The target is a UspA domain-containing protein.

Target sequence: MTVKIVIGLDGTDTGERALAFAKDLASKIDKCELIAVYVIEWSPFTFQTAEENEKRHQRREEEVAMATSRIVDPAVTALSDAGFVATGLVRHGDVAETLNRLTVEHGGSQIIVGRASSDGFAKRIFGSSTQNLVMHADVPVTVVG

Starting minibinder sequence: SPKVDPKERKKIKEEYQGEIDAQAKFERKKGVGIEEIAAGLALYLKINEKVVLSLVEEYVRRQQ

This is the structural model for those sequences.
């Protein structure tokens, strides 16, 4: 039976710590596949003119390309170089909802995310997306400090 | 009911469900009908409108 673990990336040191933890955990599992996911938070909007919508669509495509090249592909390469079976996904949506949905759809057994830096969050130890994930995910969530 | 290719539906669902769900939630609160929601999303995302409509219908069923 292949264990599947989703890693929620954020393009920061926090996501790198989650990745490092996932590698260590996976090294202790006989058959493990890693799925590195970056979610671009998508705020719904009222559709506008064709010209304005096209500009927004172009920016959307640029954001996907940048997330792929700067965040997801390097993570997948790092995992593959370490000998793990790894795939990468870039998706739009609500971060917590999207991570949970993708994990369930792929048959993942847990989600690994980093804890956001406490710098600038004097009252909270988690970002709102991590909070929502912990409170609502259908699988175990590991928050890496 | 629109006729949709199951393979195309699965591909679009996996990639775009996050956007479709979020936009459908937003526009339904404004009273926009599901056909109009699907048409706007399909045009914006440049994907098959019949598939988007099917996915918006699925979203509505999940909310009941």
């Amino acid at each position: 039976m292949t264990v599947k673990i989703v890693i929620g990336l954020d393009g920061t040191d926090t996501g790198e710590r989650a990745l490092a933890f996932a590698k260590d955990l996976a090294s202790k599992i006989d058959k493990c596949e890693l799925i590195a996911v970056y979610v671009i938070e998508w705020s719904p909007f009222t559709f506008q003119t064709a010209e304005e919508n096209e500009k927004r669509h172009q920016r959307r495509e640029e954001e996907v390309a940048m997330a792929t090249s700067r965040i997801v592909d390097p993570a997948v390469t790092a995992l593959s170089d370490a000998g793990f079976v790894a795939t990468g996904l870039v998706r739009h949506g609500d971060v917590a909802e999207t991570l949970n949905r993708l994990t369930v759809e792929h048959g993942g057994s847990q989600i690994i995310v980093g804890r956001a830096s406490s710098d600038g969050f004097a009252k909270r130890i988690f970002g709102s997306s991590t909070q929502n994930l912990v409170m609502h995910a259908d699988v175990p969530v590991t928050v890496v400090g | 009911s629109p006729k949709v290719d199951p393979k195309e539906r699965k591909k679009i669902k996996e990639e775009y469900q996050g956007e479709i769900d979020a936009q459908a939630k937003f526009e339904r609160k404004k009273g926009v009908g599901i056909e109009e929601i699907a048409a706007g999303l399909a045009l914006y995302l440049k994907i098959n409108e019949k598939v988007v409509l099917s996915l918006v219908e699925e979203y509505v069923r999940r909310q009941q």

Every structure and binding outcome described here was computed, and none was measured in an experiment.

## Round 1: Glu27His

Glu27His, in the binder's first helix, left predicted affinity about the same. The glutamate had rested against target Phe47, whereas the histidine hydrogen-bonded to the backbone of target Phe45, and binder Gln23 gained contact with Phe45 as well. One way of holding this target loop seems to have been traded for another of similar value. The starting design remained the parent.

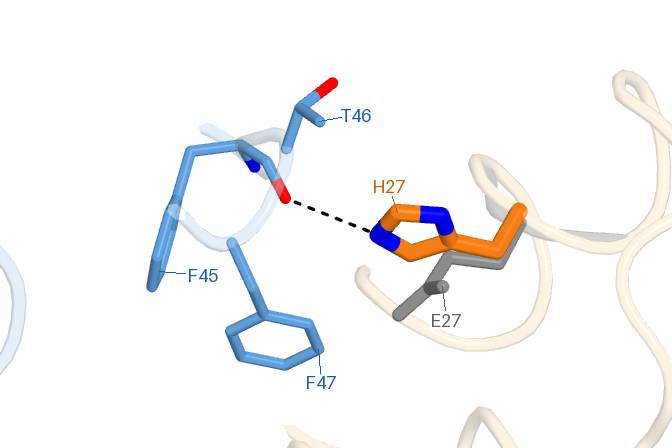
Glu27His beside target Phe45, Thr46 and Phe47, with the old side chain in gray, the new one in orange and target residues in blue. In every panel, a dashed line is a polar contact in that particular model; the text goes by what most predictions agree on, which may be fewer bonds.

## Round 2: Gln17Tyr

The first-helix mutation Gln17Tyr made no appreciable difference to the prediction and was not kept. Glutamine and tyrosine both lay against target Arg101. The aromatic ring found no new partner, so its extra surface apparently added little.

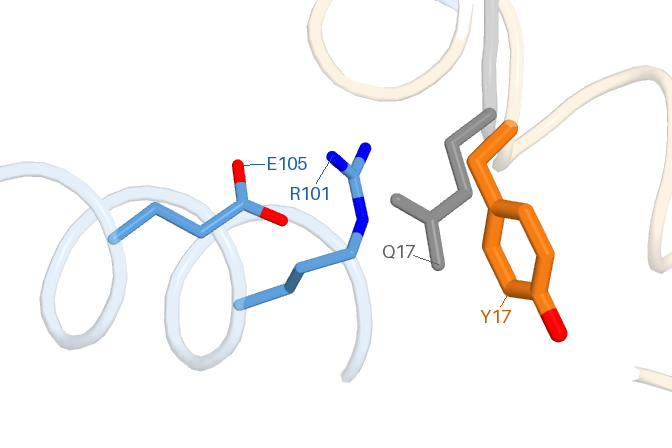
Gln17Tyr with target Arg101 and Glu105.

## Round 3: Gly18Gln

With Gly18Gln, the design was predicted to bind far worse, and the parent stayed. The glycine, in the first helix, had only grazed target His92, Gly93 and Arg101. The mutant could not be placed on the target with confidence, so its contacts are unknown. Plausibly the helix approaches the target so closely here that a glutamine side chain has no room.

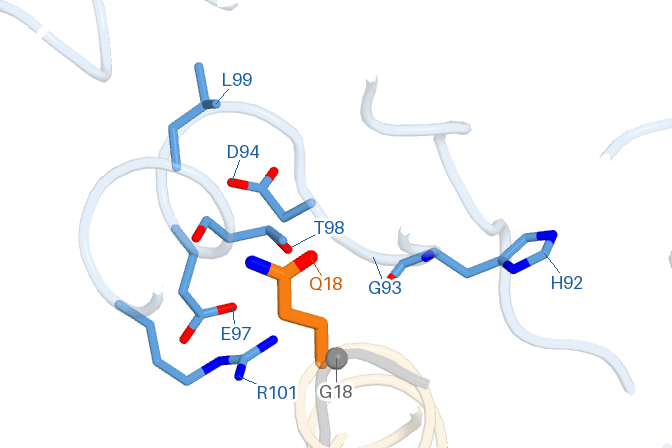
Gly18Gln laid onto the parent's pose, with nearby target residues including His92, Gly93, Thr98 and Arg101.

## Round 4: Glu19Ile

Predicted affinity was much lower after Glu19Ile, which was discarded. From the first helix, the glutamate had leaned on target Trp42 and His92 while forming a salt bridge with target Arg60. Isoleucine still met the rings but could not pair with the arginine. The lost salt bridge is the likely cost, and a new hydrogen bond from binder Gln23 to target Trp42 did not make up for it.

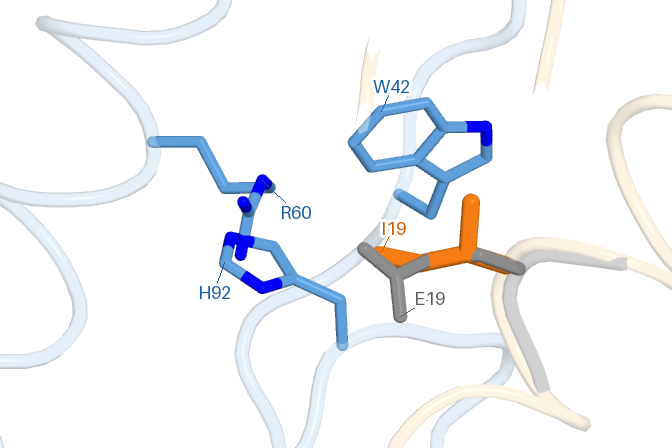
Glu19Ile among target Trp42, Arg60 and His92.

## Round 5: Phe26Thr

Phe26Thr came out behind the parent in the prediction and was dropped. This first-helix phenylalanine had covered Pro44 and Phe45 in a target loop, while threonine made no lasting contact. The hydrogen bond from binder Lys30 to target Thr46 also disappeared. Proline and phenylalanine offer good nonpolar surfaces for an aromatic ring, and threonine was probably too short to reach them.

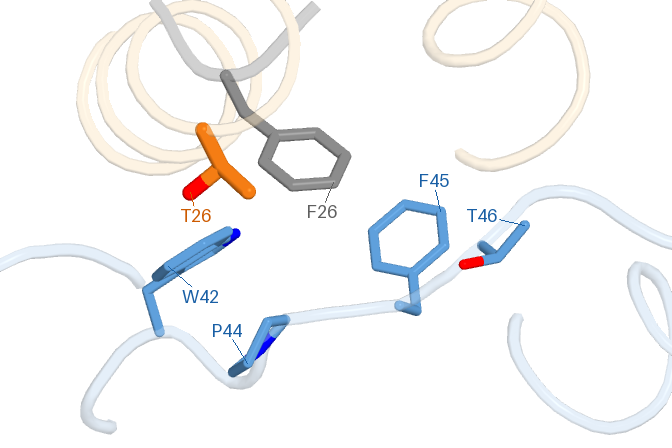
Phe26Thr near target Trp42, Pro44, Phe45 and Thr46.

## Round 6: Lys13Leu and Glu14Lys

Together, the first-helix mutations Lys13Leu and Glu14Lys were predicted to destabilize the complex, and neither was kept. Binder Lys13 had brushed target Arg101 and Glu105, and leucine held no steady contact. At position 14, lysine preserved a backbone hydrogen bond with target Arg91 but lost the hydrogen bond to target His106. Elsewhere, binder Gln23 gained one to target Trp42. A positive charge near Arg91 may have been unfavorable, though the effects of the two mutations cannot be separated.

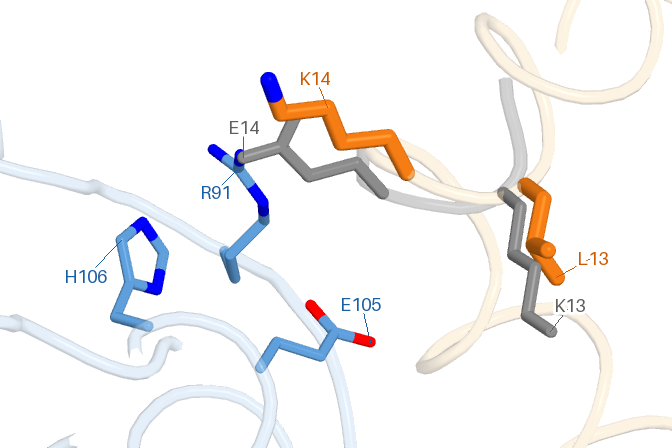
Lys13Leu and Glu14Lys with target Arg91, Glu105 and His106.

## Round 7: Gln17Val and Lys30Met

Pairing Gln17Val with Lys30Met, both in the first helix, gave much lower predicted affinity, so the parent was retained. Valine still touched target Arg101, but methionine lost the lysine's hydrogen bond to target Thr46. Binder Gln23 again picked up a hydrogen bond to target Trp42. The missing Thr46 bond could matter, as could the poor fit of β-branched valine in a helix, but neither mutation can be blamed alone.

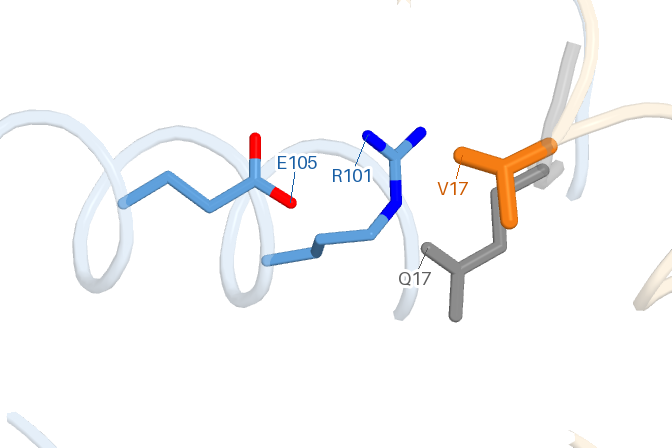
Gln17Val beside target Arg101 and Glu105.

## Round 8: Lys10Ala

Lys10Ala was predicted to bind better and became the new parent. Neither residue at this first-helix position made steady contact with the target, but nearby binder Lys13 gained a backbone hydrogen bond with target Arg101. The benefit was presumably indirect: alanine favors helices, and removing a charge from a lysine-rich stretch may have helped that stretch settle against the target.

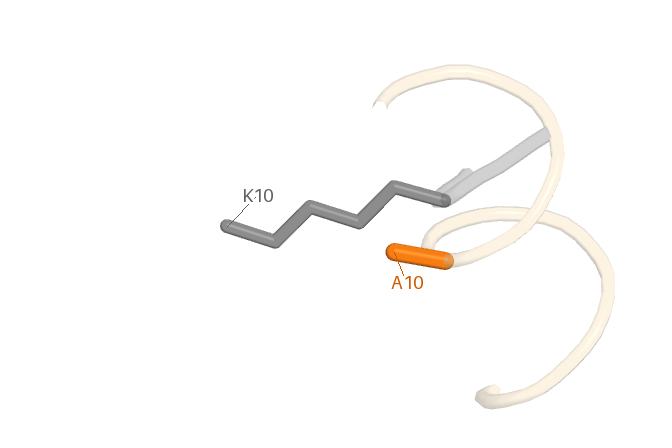
Lys10Ala, with no target residue close enough to be drawn.

## Round 9: Glu19His

Glu19His fell far behind the new parent in the prediction and was set aside. No reliable bound arrangement emerged, so the histidine's contacts cannot be described. Being mostly uncharged, it would probably be a poor substitute in the salt bridge to target Arg60, and its ring might fit awkwardly beside target Trp42 and His92.

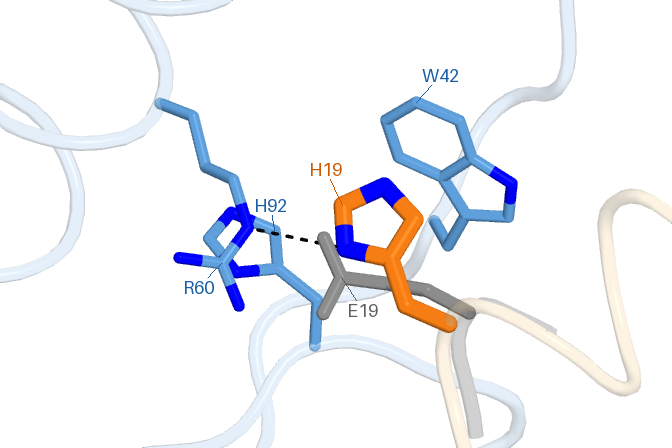
Glu19His with target Trp42, Arg60 and His92.

## Round 10: Glu19Thr

At the same position, Glu19Thr was expected to hurt binding severely and was not adopted. The binder's placement was again uncertain. Threonine can hydrogen-bond, but it is short and neutral, which suggests that polarity alone cannot replace glutamate's reach and charge opposite target Arg60.

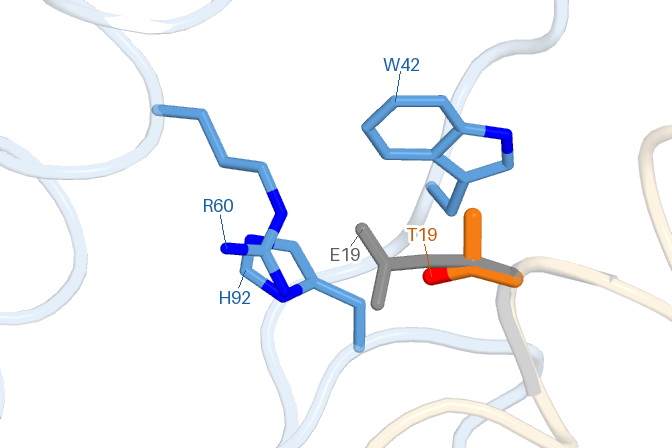
Glu19Thr laid onto the parent's pose, near target Trp42, Arg60 and His92.

## Round 11: Glu14Leu

Glu14Leu was predicted to destabilize the complex greatly, and the parent stood. In this parent, the glutamate formed a salt bridge with target Arg91, hydrogen-bonded to target His106, touched target Leu102, and had backbone hydrogen bonds with Arg91 and target Arg101. Leucine kept only the backbone bond with Arg91 and settled against target Glu105. Binder Lys13 also lost its backbone bond with Arg101. A bulky nonpolar side chain seems ill suited to this largely polar patch.

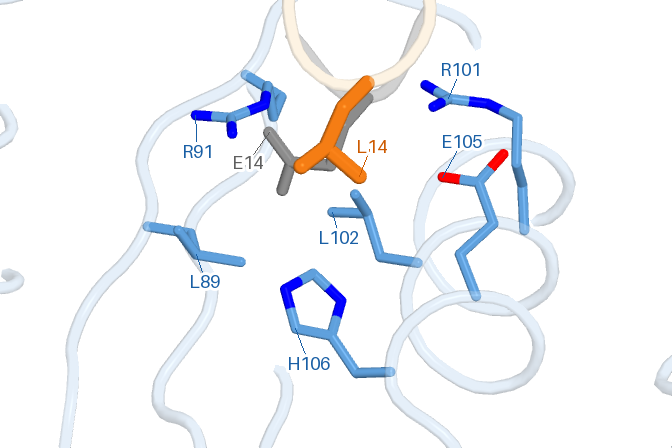
Glu14Leu among target Arg91, Arg101, Leu102, Glu105 and His106.

## Round 12: Glu19Leu

Predicted affinity dropped sharply with Glu19Leu, which was rejected. Like isoleucine, leucine stayed against target Trp42 and His92 without the salt bridge to target Arg60. Binder Asp21 now sat near the like charge of target Glu97, binder Tyr44 exchanged contact with target Asn53 for Arg60, and binder Lys13 lost its backbone bond with target Arg101. Leucine suits helices well, so the missing negative charge is the simplest explanation common to all four replacements.

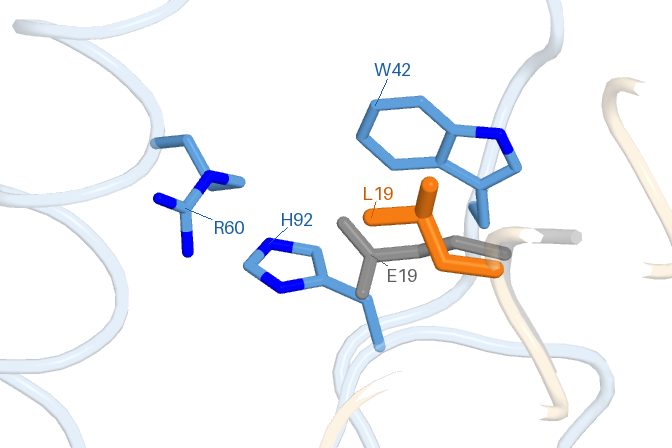
Glu19Leu beside target Trp42, Arg60 and His92.

## Round 13: Ala22Leu

Ala22Leu came out ahead in the prediction and joined Lys10Ala in the parent. From the first helix, alanine had reached only target Trp42. Leucine kept that contact and extended to Gly93 and Asp94 of the target, although binder Tyr44 lost touch with target Asn53. The larger nonpolar side chain probably filled space left open beside the tryptophan.

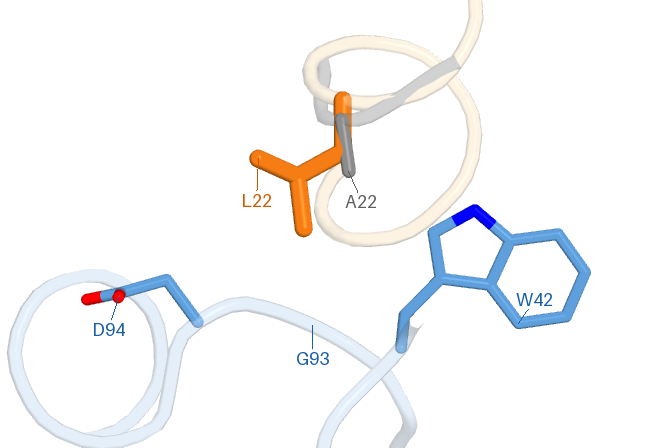
Ala22Leu with target Trp42, Gly93 and Asp94.

## Round 14: Tyr44Ala

The second-helix mutant Tyr44Ala was predicted to bind far worse and was not carried forward. Tyrosine had nestled among target Trp42, Phe45, Phe47, Arg56 and His57, with a backbone hydrogen bond to His57. Alanine touched only Phe45, likely leaving this aromatic-rich site unfilled.

The first helix's contacts changed too. Binder Glu15 and Tyr16 engaged target Arg60, while binder Lys13 and Glu14 lost their backbone bonds with target Arg101, and Glu14 left target Leu102. The tyrosine may therefore help position the whole binder.

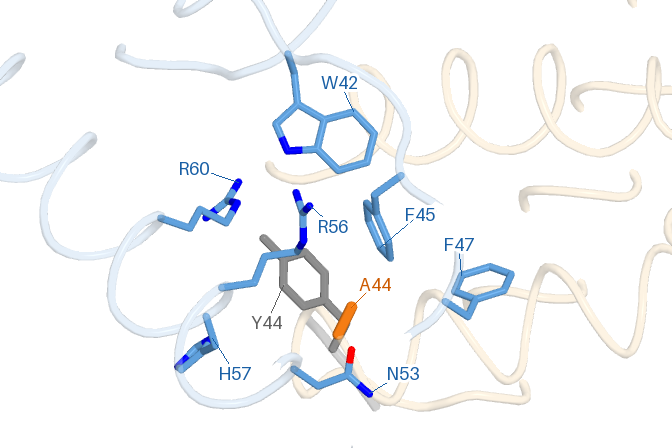
Tyr44Ala among target residues including Trp42, Phe45, Phe47, Arg56 and His57.

## Round 15: Glu14Ser

Glu14Ser was about level with the parent in the prediction, so glutamate stayed. Serine gave up the salt bridge to target Arg91 and the contacts with target Arg101, Leu102 and His106, but made side-chain and backbone hydrogen bonds with Arg91. Binder Tyr16 and Glu19 gained packing against target Arg60, while binder Lys13 lost its bond with Arg101 and binder Glu15 its contact with Arg91.

Compared with rounds 6 and 11, this suggests that position 14 can do without a negative charge if its side chain remains a suitable polar partner for Arg91.

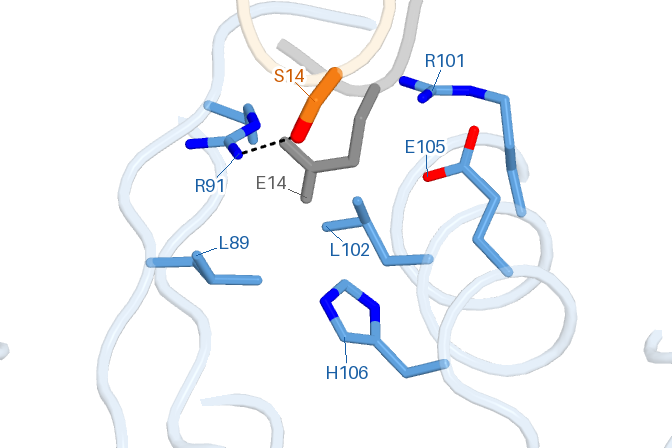
Glu14Ser with target Arg91, Arg101, Leu102 and His106.

## Round 16: Gly40Asn and Leu43Ala

In the second helix, Gly40Asn and Leu43Ala were together predicted to stabilize the complex, and both entered the parent. Glycine had scarcely reached target Phe47, whereas asparagine lay against it. Position 43 had no stable target contact before or after. Binder Tyr44 regained contact with target Asn53 and lost its backbone bond with target His57. Better coverage of Phe47 is a plausible cause, but neither mutation was tried alone, so the credit belongs to the pair.

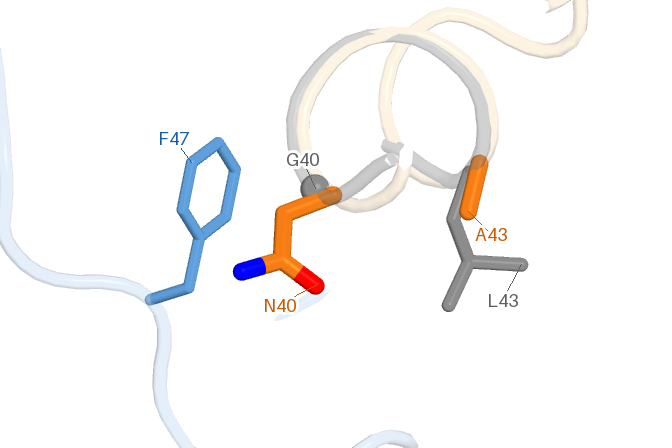
Gly40Asn and Leu43Ala with target Phe47.

## Round 17: Leu45Ala

With Leu45Ala, in the second helix, predicted affinity was far lower, and the leucine was retained. It had rested against target Arg60, while alanine only skimmed target His57. As in round 14, binder Glu15 and Tyr16 engaged Arg60, binder Lys13 and Glu14 lost their backbone bonds with target Arg101, and Glu14 left target Leu102, here gaining a backbone bond with target Arg91. Leucine probably covers the nonpolar stem of Arg60 and helps keep both helices seated.

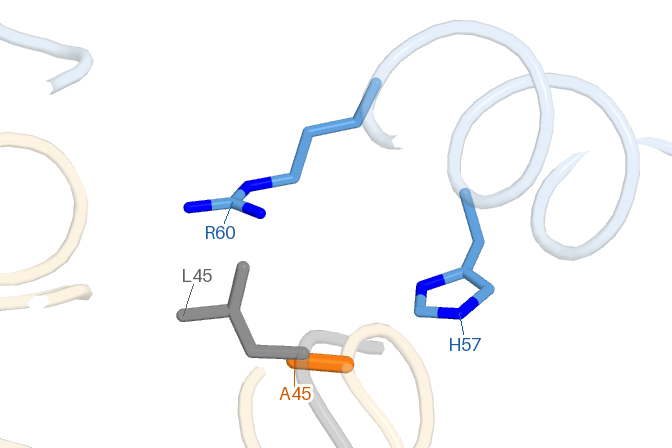
Leu45Ala near target His57 and Arg60.

## What the target wants from a binder

The best design carried Lys10Ala, Ala22Leu, Gly40Asn and Leu43Ala. It was predicted to bind far better than the starting design, with a confidently modelled interface.

Final sequence: SPKVDPKERAKIKEEYQGEIDLQAKFERKKGVGIEEIAANLAAYLKINEKVVLSLVEEYVRRQQ

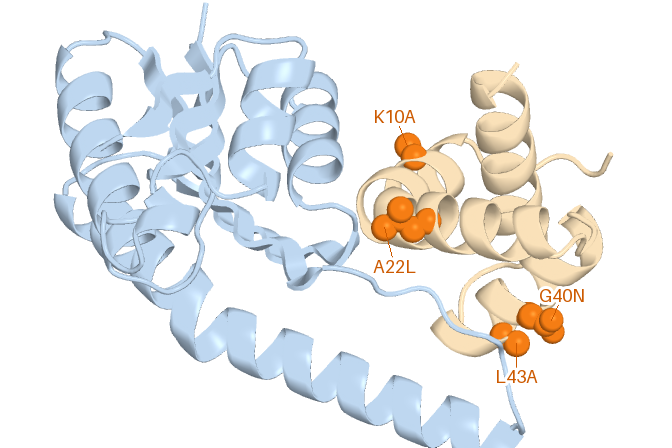
The final complex, with the target in pale blue, the binder in pale orange and side chains that differ from the start as orange spheres.

The predictions favor large aromatic or nonpolar side chains around the target loop from Trp42 to Phe47. On the binder, these are Tyr44 between that loop and the neighboring target helix, Phe26 over target Pro44 and Phe45, and Leu22 beside target Trp42. At target Arg60, they favor a negative charge from binder Glu19 together with nonpolar cover from binder Leu45.

Binder position 14 appears to need a polar partner for target Arg91, with glutamate and serine about equal. The predictions also prefer alanine to lysine at position 10, away from direct contact, and favor Asn40 and Ala43 as a pair. Tyrosine at 17 and histidine at 27 were tolerated without gain.

They argue against shrinking binder Phe26, Tyr44 or Leu45, removing the charge of Glu19, or putting leucine at 14. Lys13Leu with Glu14Lys, and Gln17Val with Lys30Met, were also disfavored as pairs. Binder Gly18 is probably best left small, although glutamine was the only alternative tried.